Student: Which surface does this nanobody cover on its target, a toxin from Asticcacaulis?

Tutor: A mostly helical face that mixes aromatic, aliphatic and acidic side chains. All structures and outcomes here come from computation, not experiment.

Student: The target sequence is: MATYSLTADADRDLTAIYFYTFDSFGENQADLYTNRMISAFELLAQMPFSGRKVAHIHSDTRSFPHESHVIYYEVVDSDVVIIRILHHAQDPLRQFK

The starting nanobody, numbered sequentially rather than by an antibody scheme, is: EVQLVESGGGTVQPGGSLRLSCEVSGTSSDRRSSGWDRQAPGKQRELVATISMFGVPTYADSVKGRFAISRDKDKNTVYLEMNNLKPEDTAVYYCDVQLPSGSPYSSSISWGQGTQVTVSS

A model of the two together, with the target as the first chain:
Amino acid sequence: MATYSLTADADRDLTAIYFYTFDSFGENQADLYTNRMISAFELLAQMPFSGRKVAHIHSDTRSFPHESHVIYYEVVDSDVVIIRILHHAQDPLRQFK
Amino acid sequence: EVQLVESGGGTVQPGGSLRLSCEVSGTSSDRRSSGWDRQAPGKQRELVATISMFGVPTYADSVKGRFAISRDKDKNTVYLEMNNLKPEDTAVYYCDVQLPSGSPYSSSISWGQGTQVTVSS
């Protein structure tokens, strides 16, 4: 069974997205947006190579655009590890370190 | 009103295992974080484990590798599986639930009444 997990950084990213959406658009929109993000994680778990390699960030990192954000992840032993979830206007090199 | 009922405590020998349960009622929100704290007699209350609203666990160093927190959304239940129990794990264990309530800085925490775990040797 293919699985995904979130790093602590990705958990913080998604939590920040949830509260921003909650504060700006209300609880229903925060729930809907984050549910769609989780569905994207589940899709990536089933098809781990759907994202584009972004070797300029890290050799094993892939990116997958989703709505206003980009999901950055790695594939480890057929499991997906979600590393960061950044707004598409953010510079990933600055956000990764 | 949010209500929490802990269960699964008891007395075990060192090296034994217990599974604590925390049933949550009075809310339909899936977006909540939960945790377990413990307090031994004469000691400060300490954080044992948390699970974020997106299912990411954290653990106190003293329990890493021995305890596992999990959540069953369908049953509104948070679990703490405790393995390789030691006398120093003896405490009352309390679960908590933190619900978002508008802004990220105005969450409310609900606590259960606790369940006793005793590791006797």
């Amino acid at each position: 069974m293919a699985t995904y997990s979130l790093t602590a950084d990705a958990d913080r990213d998604l939590t920040a997205i949830y509260f921003y959406t909650f504060d700006s658009f209300g609880e229903n929109q925060a729930d809907l947006y984050t549910n769609r993000m989780i569905s994207a994680f589940e899709l990536l778990a089933q098809m781990p190579f759907s994202g584009r390699k972004v070797a300029h960030i890290h050799s094993d990192t892939r990116s997958f655009p989703h709505e206003s954000h980009v999901i950055y992840y790695e594939v480890v032993d057929s499991d997906v590890v979600i590393i960061r979830i950044l707004h598409h206007a953010q510079d990933p090199l600055r956000q990764f370190k | 009103e949010v209500q929490l009922v802990e269960s699964g405590g008891g007395t075990v020998q060192p090296g034994g295992s217990l599974r604590l349960s925390c049933e949550v009622s009075g809310t339909s929100s899936d977006r909540r974080s939960s945790g377990w704290d413990r307090q031994a007699p004469g000691k400060q209350r300490e954080l044992v484990a948390t699970i974020s609203m997106f299912g990411v666990p954290t653990y106190a160093d003293s329990v890493k590798g021995r305890f596992a927190i999990s959540r069953d959304k369908d049953k509104n239940t948070v679990y703490l599986e405790m393995n390789n129990l030691k006398p120093e794990d003896t405490a009352v264990y309390y679960c908590d639930v933190q619900l978002p309530s508008g802004s990220p800085y105005s969450s409310s925490i609900s606590w259960g009444q606790g369940t006793q775990v005793t590791v006797s040797s």

What does p.Arg31Leu do in CDR1?

Tutor: Arg31 rests against target Tyr18 and hydrogen-bonds to Thr34 and Asn35. The replacement is predicted to be damaging, and no reliable binding mode emerges. Leucine cannot make those hydrogen bonds, which probably explains the loss.

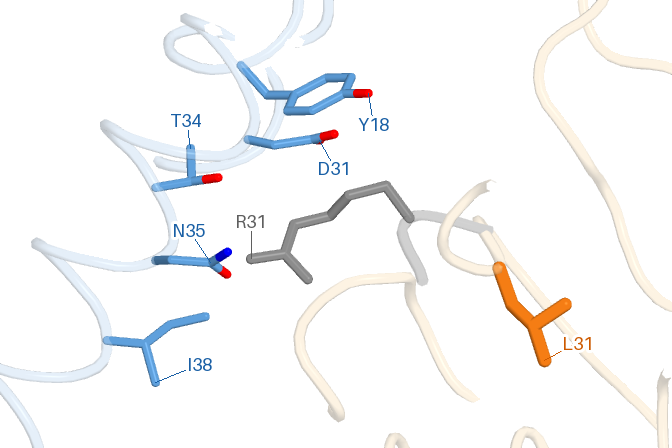
Close-up of p.Arg31Leu near target Tyr18, Thr34 and Asn35, with the old side chain gray, the new one orange and target residues blue. Only one of the repeated predictions is pictured each time, with dashes for its possible hydrogen bonds; the text follows the consensus of the predictions, so the two can differ.

Student: And p.Pro104Leu in CDR3?

Tutor: Pro104 lies against target Phe19. Leucine is predicted to be tolerated, without gain, so the starting design remains the incumbent. Leu104 only grazes Phe19, but binder Tyr105 now meets that ring, perhaps compensating.

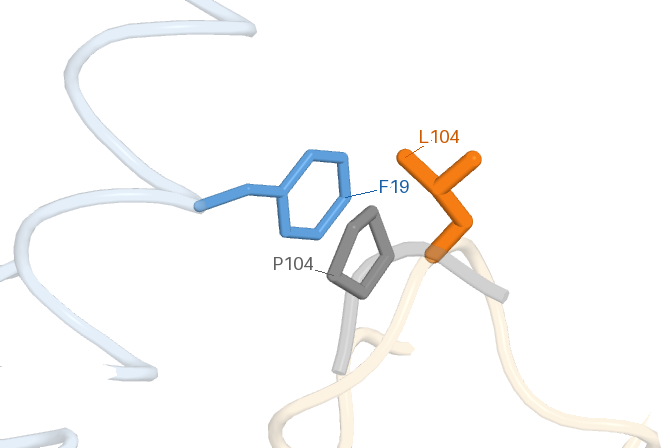
The p.Pro104Leu replacement beside target Phe19.

Student: What about p.Ser52Leu, p.Phe54Leu, p.Ser101Gly and p.Gly102His together?

Tutor: In CDR2, Ser52 hydrogen-bonds to target Asp11, and Phe54 nestles among Leu14, Thr15, Tyr18, Thr34 and Ile38. Ser101 and Gly102 skim target Phe22, the glycine also Asp23. This variant ranks far lower and cannot be placed reliably. I suspect the lost hydroxyl and ring, though neither is isolated.

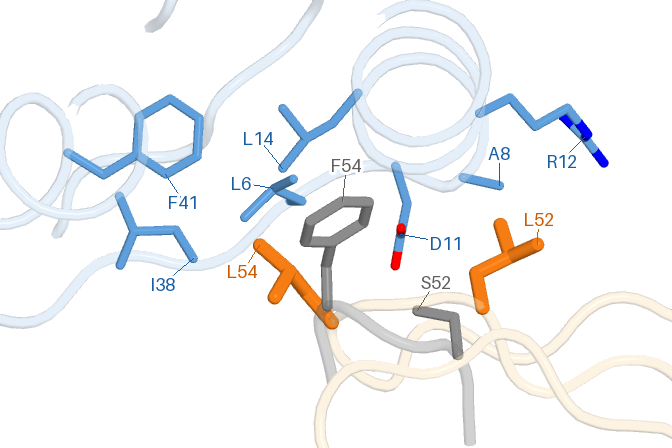
The p.Phe54Leu and p.Ser52Leu replacements near target Asp11, Leu14 and Ile38.

Student: Suppose we combine p.Ser29Asn, p.Phe54Met, p.Val56Ala and p.Pro104Ser?

Tutor: Besides the Phe54 and Pro104 contacts, this involves Val56, which leans on target Leu6 and Asp11, and Ser29, which brushes Glu27. The set is expected to hurt badly. Its docking is uncertain, plausibly because several nonpolar contacts are reshaped or trimmed at once.

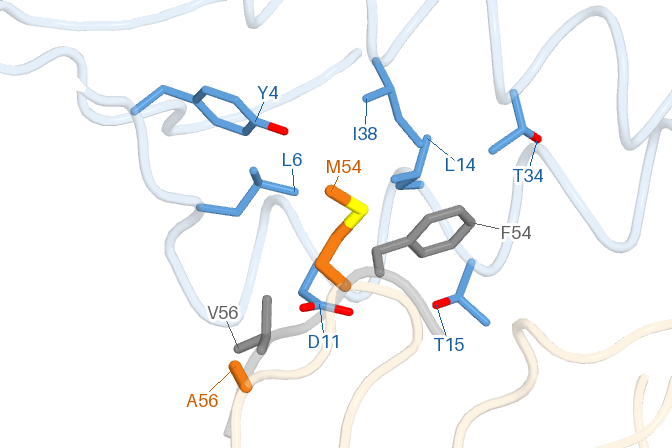
The p.Phe54Met and p.Val56Ala replacements near target Leu6, Asp11 and Leu14.

Student: How do p.Met53Val, p.Phe54Leu, p.Val56Lys and p.Gly102Met fare?

Tutor: Met53 covers target Tyr18 and Phe19, so with Phe54 and Val56, much of CDR2's contact is involved; Gly102 is peripheral. The prediction is severe damage, with no trustworthy complex. Shorter side chains at 53 and 54 may leave the helix poorly covered.

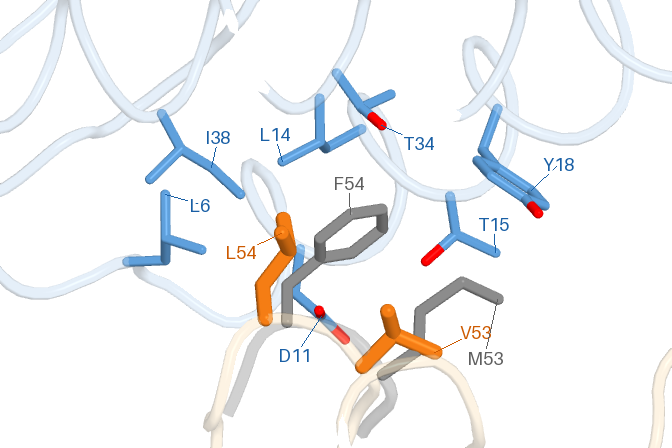
The p.Phe54Leu and p.Met53Val replacements, overlaid on the earlier design's pose, near target Leu14, Thr15 and Tyr18.

Student: What of p.Ser29His, p.Pro100Leu, p.Gly102Trp and p.Ser103Leu?

Tutor: Pro100 sits against target Tyr18 and Phe19, while the others make glancing contacts, Ser103 with Phe19. This combination ranks lower, and its position on the target is unclear. The added bulk might distort CDR3.

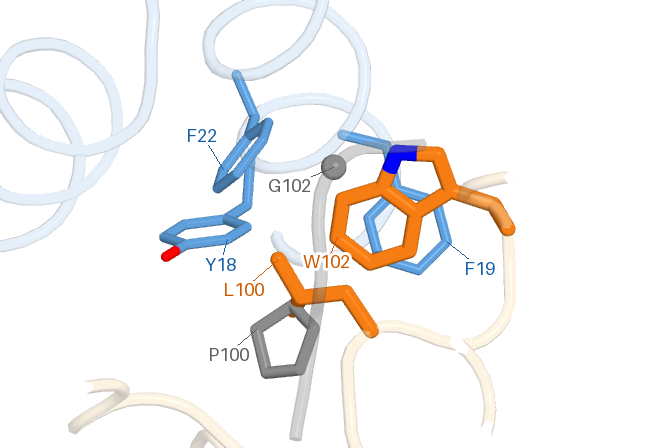
The p.Pro100Leu and p.Gly102Trp replacements near target Tyr18, Phe19 and Phe22.

Student: And p.Ser52Asp alone?

Tutor: That exchanges the hydroxyl bonded to target Asp11. It is predicted to be very damaging, leaving no dependable arrangement. Two neighbouring carboxylates would probably repel, and the larger side chain may also crowd the spot.

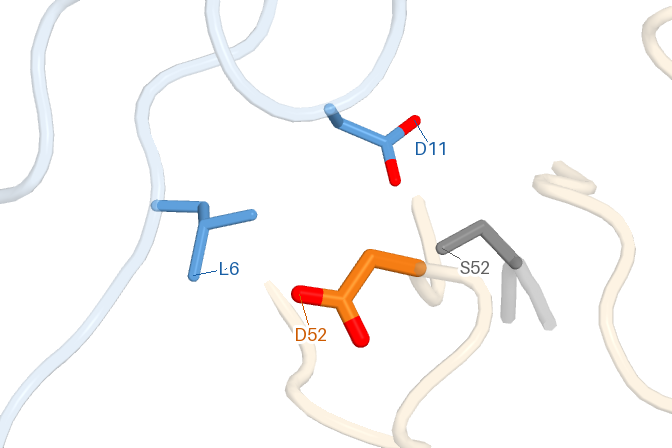
The p.Ser52Asp replacement near target Leu6 and Asp11.

Student: What happens with p.Ser29Arg, p.Arg31Tyr, p.Ser52Thr and p.Phe54Ser?

Tutor: Ser29 is marginal, but Arg31 and Ser52 supply hydrogen bonds, and Phe54 sits between the target's helices. The variant ranks far below the incumbent, with its placement unresolved. Serine cannot fill a phenyl ring's space, although any of these replacements could contribute.

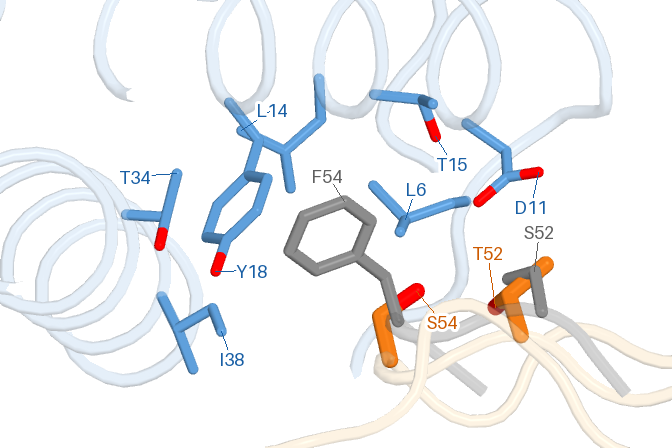
The p.Phe54Ser and p.Ser52Thr replacements, overlaid on the earlier design's pose, near target Asp11, Leu14 and Ile38.

Student: What about p.Ser103Val?

Tutor: Ser103 only brushes target Phe19. Valine leaves the ranking essentially unchanged, so the incumbent stays. Val103 grazes target Asp23; binder Pro100 gains contact with Phe22 while Pro104 leaves Phe19. Those shifts may cancel out.

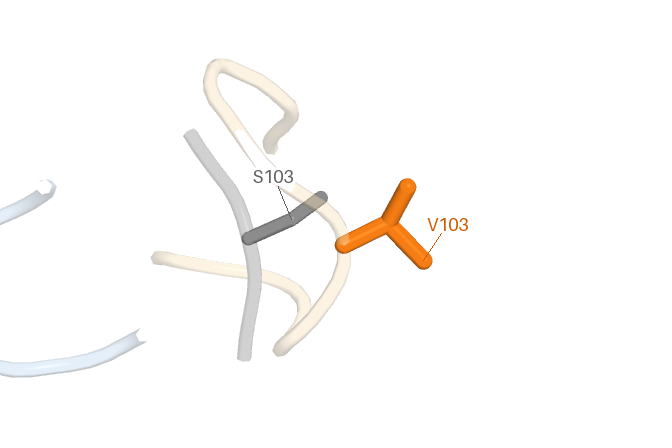
The p.Ser103Val replacement, with no target residue close enough to be drawn.

Student: And p.Arg31Tyr, p.Ser52Gly, p.Phe54Tyr and p.Gly102Glu?

Tutor: These alter the hydrogen bonders Arg31 and Ser52, the enclosed Phe54, and Gly102 near target Phe22 and Asp23. Together they are expected to hurt greatly, and no convincing complex forms. A hydroxyl may fit poorly near target Leu14 and Ile38, or glutamate may repel Asp23, but this trial cannot separate the causes.

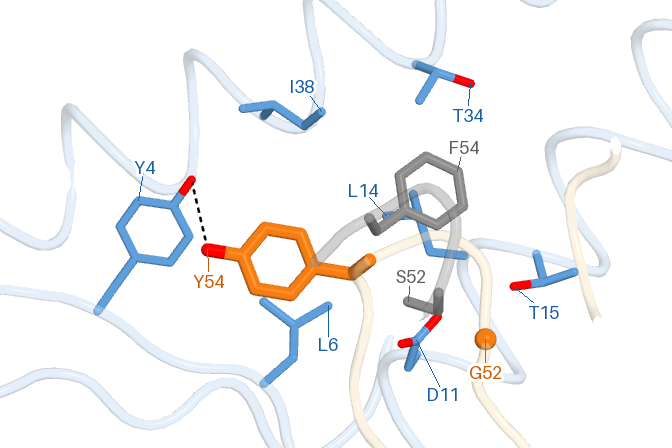
The p.Phe54Tyr and p.Ser52Gly replacements near target Asp11, Leu14 and Ile38.

Student: What does p.Asp30Ile do?

Tutor: Asp30, in CDR1, has no consistent partner on the target. Isoleucine is predicted to be advantageous, and this design becomes the incumbent. Ile30 settles against target Asp31, so the benefit may come from added contact, from removing a negative charge near that aspartate, or both.

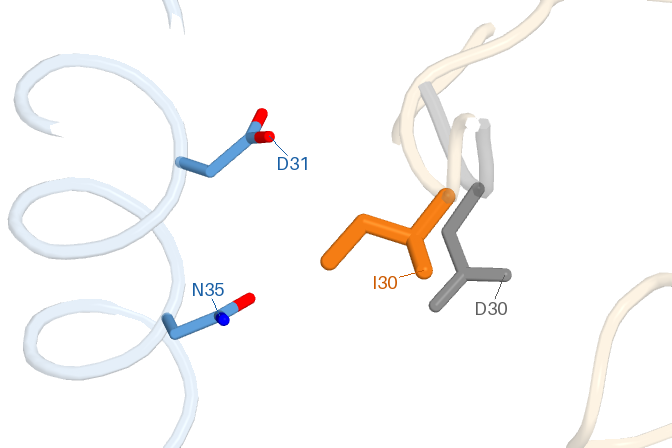
The p.Asp30Ile replacement near target Asp31 and Asn35.

Student: On that background, what about p.Arg32Tyr, p.Ser52Gly, p.Pro100Arg and p.Ser101Asp?

Tutor: Arg32 makes no lasting contact. Ser52 bonds to target Asp11, Pro100 meets Tyr18 and Phe19, and Ser101 skims Phe19 and Phe22. The variant ranks higher, and all these replacements carry forward.

Arg100 lies along target Phe19 and Phe22 and forms a salt bridge with Asp23. Gly52 hardly reaches Asp11, but the backbone of binder Met53 and Phe54 now hydrogen-bonds to it, and Met53 gains Thr15. Tyr32 and Asp101 have no stable partners. Some contacts disappear: binder Ile30 with target Asp31, Phe54 with Tyr18, and Pro104 with Phe19. The salt bridge and backbone bonds plausibly outweigh these, though no single replacement can take the credit.

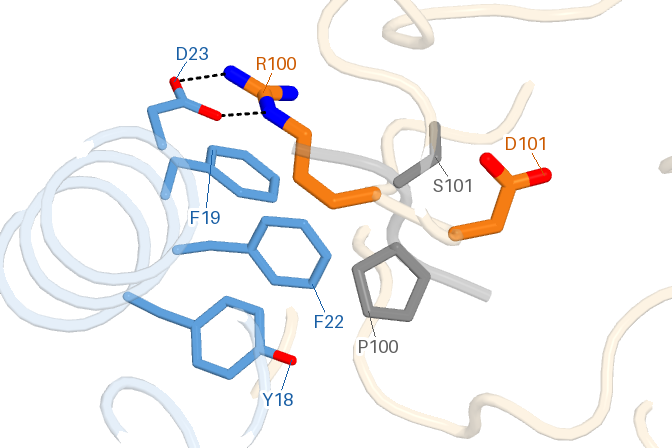
The p.Pro100Arg and p.Ser101Asp replacements near target Phe19, Phe22 and Asp23.

Student: How about p.Thr58Asn, p.Gln98Glu, p.Arg100Leu and p.Gly102Pro?

Tutor: Thr58 grazes target Ala8 and Arg12, Gln98 rests on Phe19, Arg100 spans the phenylalanines and Asp23, and Gly102 brushes Phe22. Heavy damage is predicted, and the docking becomes unreliable. Leucine cannot keep the salt bridge, and proline may constrain the loop; either could matter.

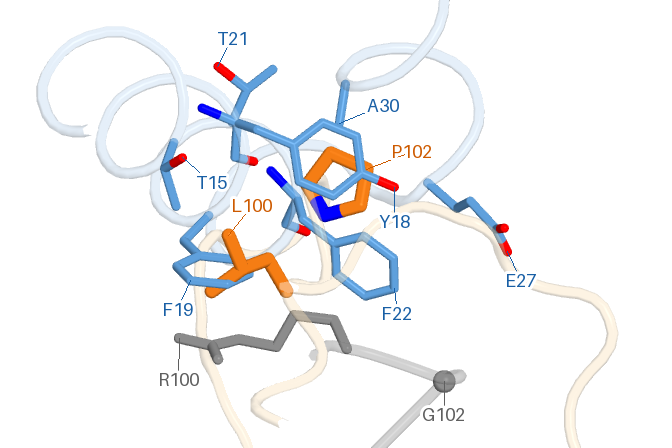
The p.Arg100Leu and p.Gly102Pro replacements, overlaid on the earlier design's pose, near target Tyr18, Phe19 and Phe22.

Student: And p.Leu99Tyr?

Tutor: Leu99 makes only light contact with target Phe19. Tyrosine is expected to help and joins the incumbent. Its contact with Phe19 is still light, so the contacts do not explain the gain.

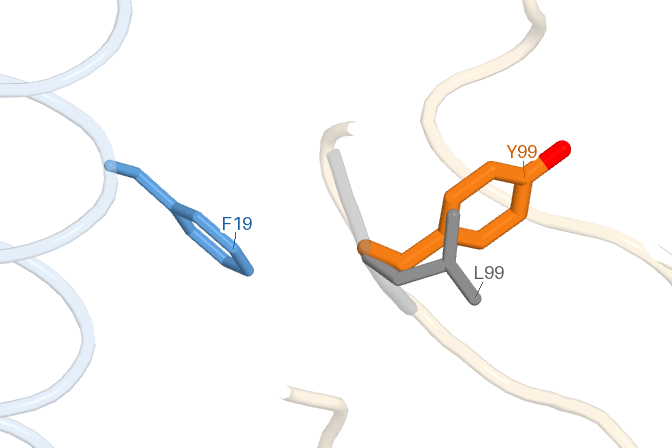
The p.Leu99Tyr replacement beside target Phe19.

Student: What about p.Gly52Val?

Tutor: Gly52 just reaches target Asp11. With valine the design ranks much lower and has no well-defined binding mode. A branched side chain probably obstructs the close approach of CDR2's backbone to Asp11.

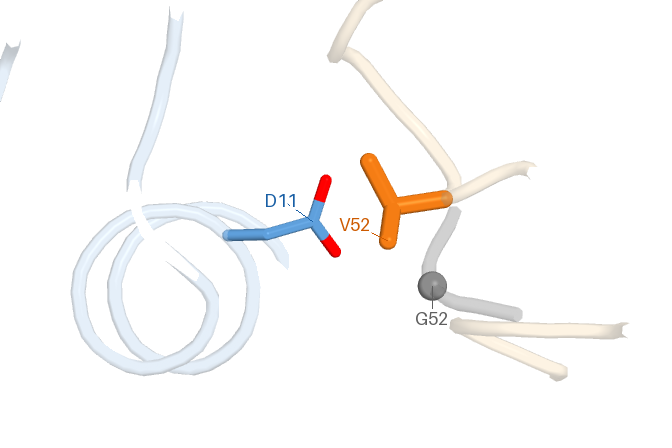
The p.Gly52Val replacement beside target Asp11.

Student: And p.Gln98Tyr?

Tutor: In the incumbent, Gln98 only skims target Phe19. The replacement is predicted to be damaging and is dropped. Tyr98 finds no consistent partner, though losing so faint a contact hardly explains the decline.

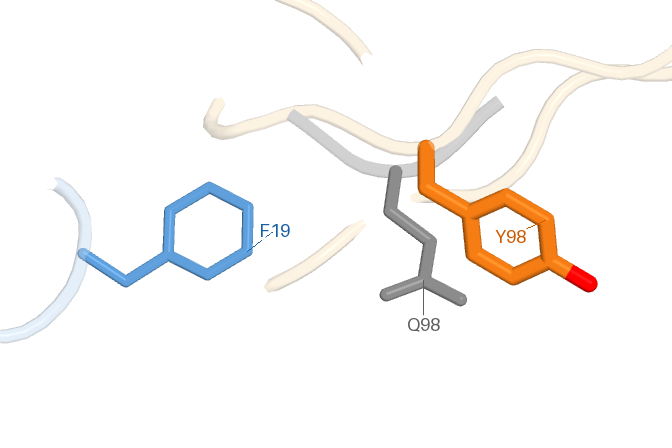
The p.Gln98Tyr replacement near target Phe19.

Student: Which design is best overall?

Tutor: The one carrying p.Asp30Ile, p.Arg32Tyr, p.Ser52Gly, p.Leu99Tyr, p.Pro100Arg and p.Ser101Asp. It ranks far above the start, and its interface is predicted with confidence. Its sequence is: EVQLVESGGGTVQPGGSLRLSCEVSGTSSIRYSSGWDRQAPGKQRELVATIGMFGVPTYADSVKGRFAISRDKDKNTVYLEMNNLKPEDTAVYYCDVQYRDGSPYSSSISWGQGTQVTVSS

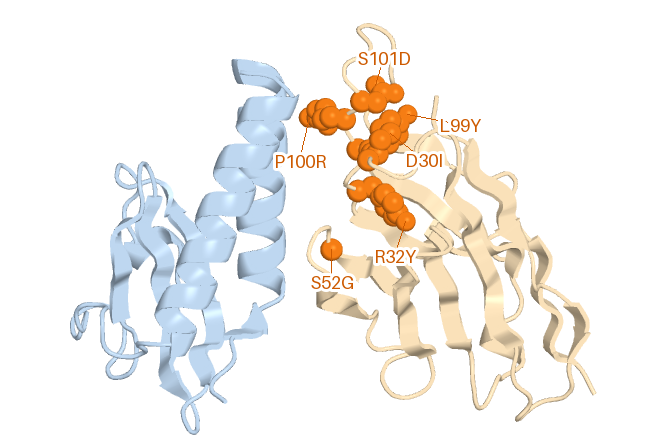
The whole final complex, with the target pale blue, the binder pale orange and side chains that differ from the start as orange spheres.

Student: So what does this target want from a binder?

Tutor: The predictions favor nonpolar cover for its helices and a partner for each interface aspartate. Target Asp11 takes hydrogen bonds from the backbone of binder residues 53 to 56, with a tiny residue, glycine or serine, at 52. Binder Met53 covers target Thr15, Tyr18 and Phe19; Phe54 meets Leu14 and Thr34; Val56 covers Leu6 through Ala8. Every variant altering Phe54 ranks far lower, though always with other replacements alongside.

Arginines suit the flanks, offering both length and charge. Binder Arg31 lies against target Tyr18, pairs with Asp31 and hydrogen-bonds to Asn35, while Arg100 spans Phe19 and Phe22 to reach Asp23. The predictions also favor isoleucine over aspartate at binder position 30 and tyrosine at 99, with some freedom at 103 and 104. They argue against aspartate or valine at 52, tyrosine at 98, leucine at 31 and, less certainly, giving up Arg100 or CDR2's nonpolar side chains.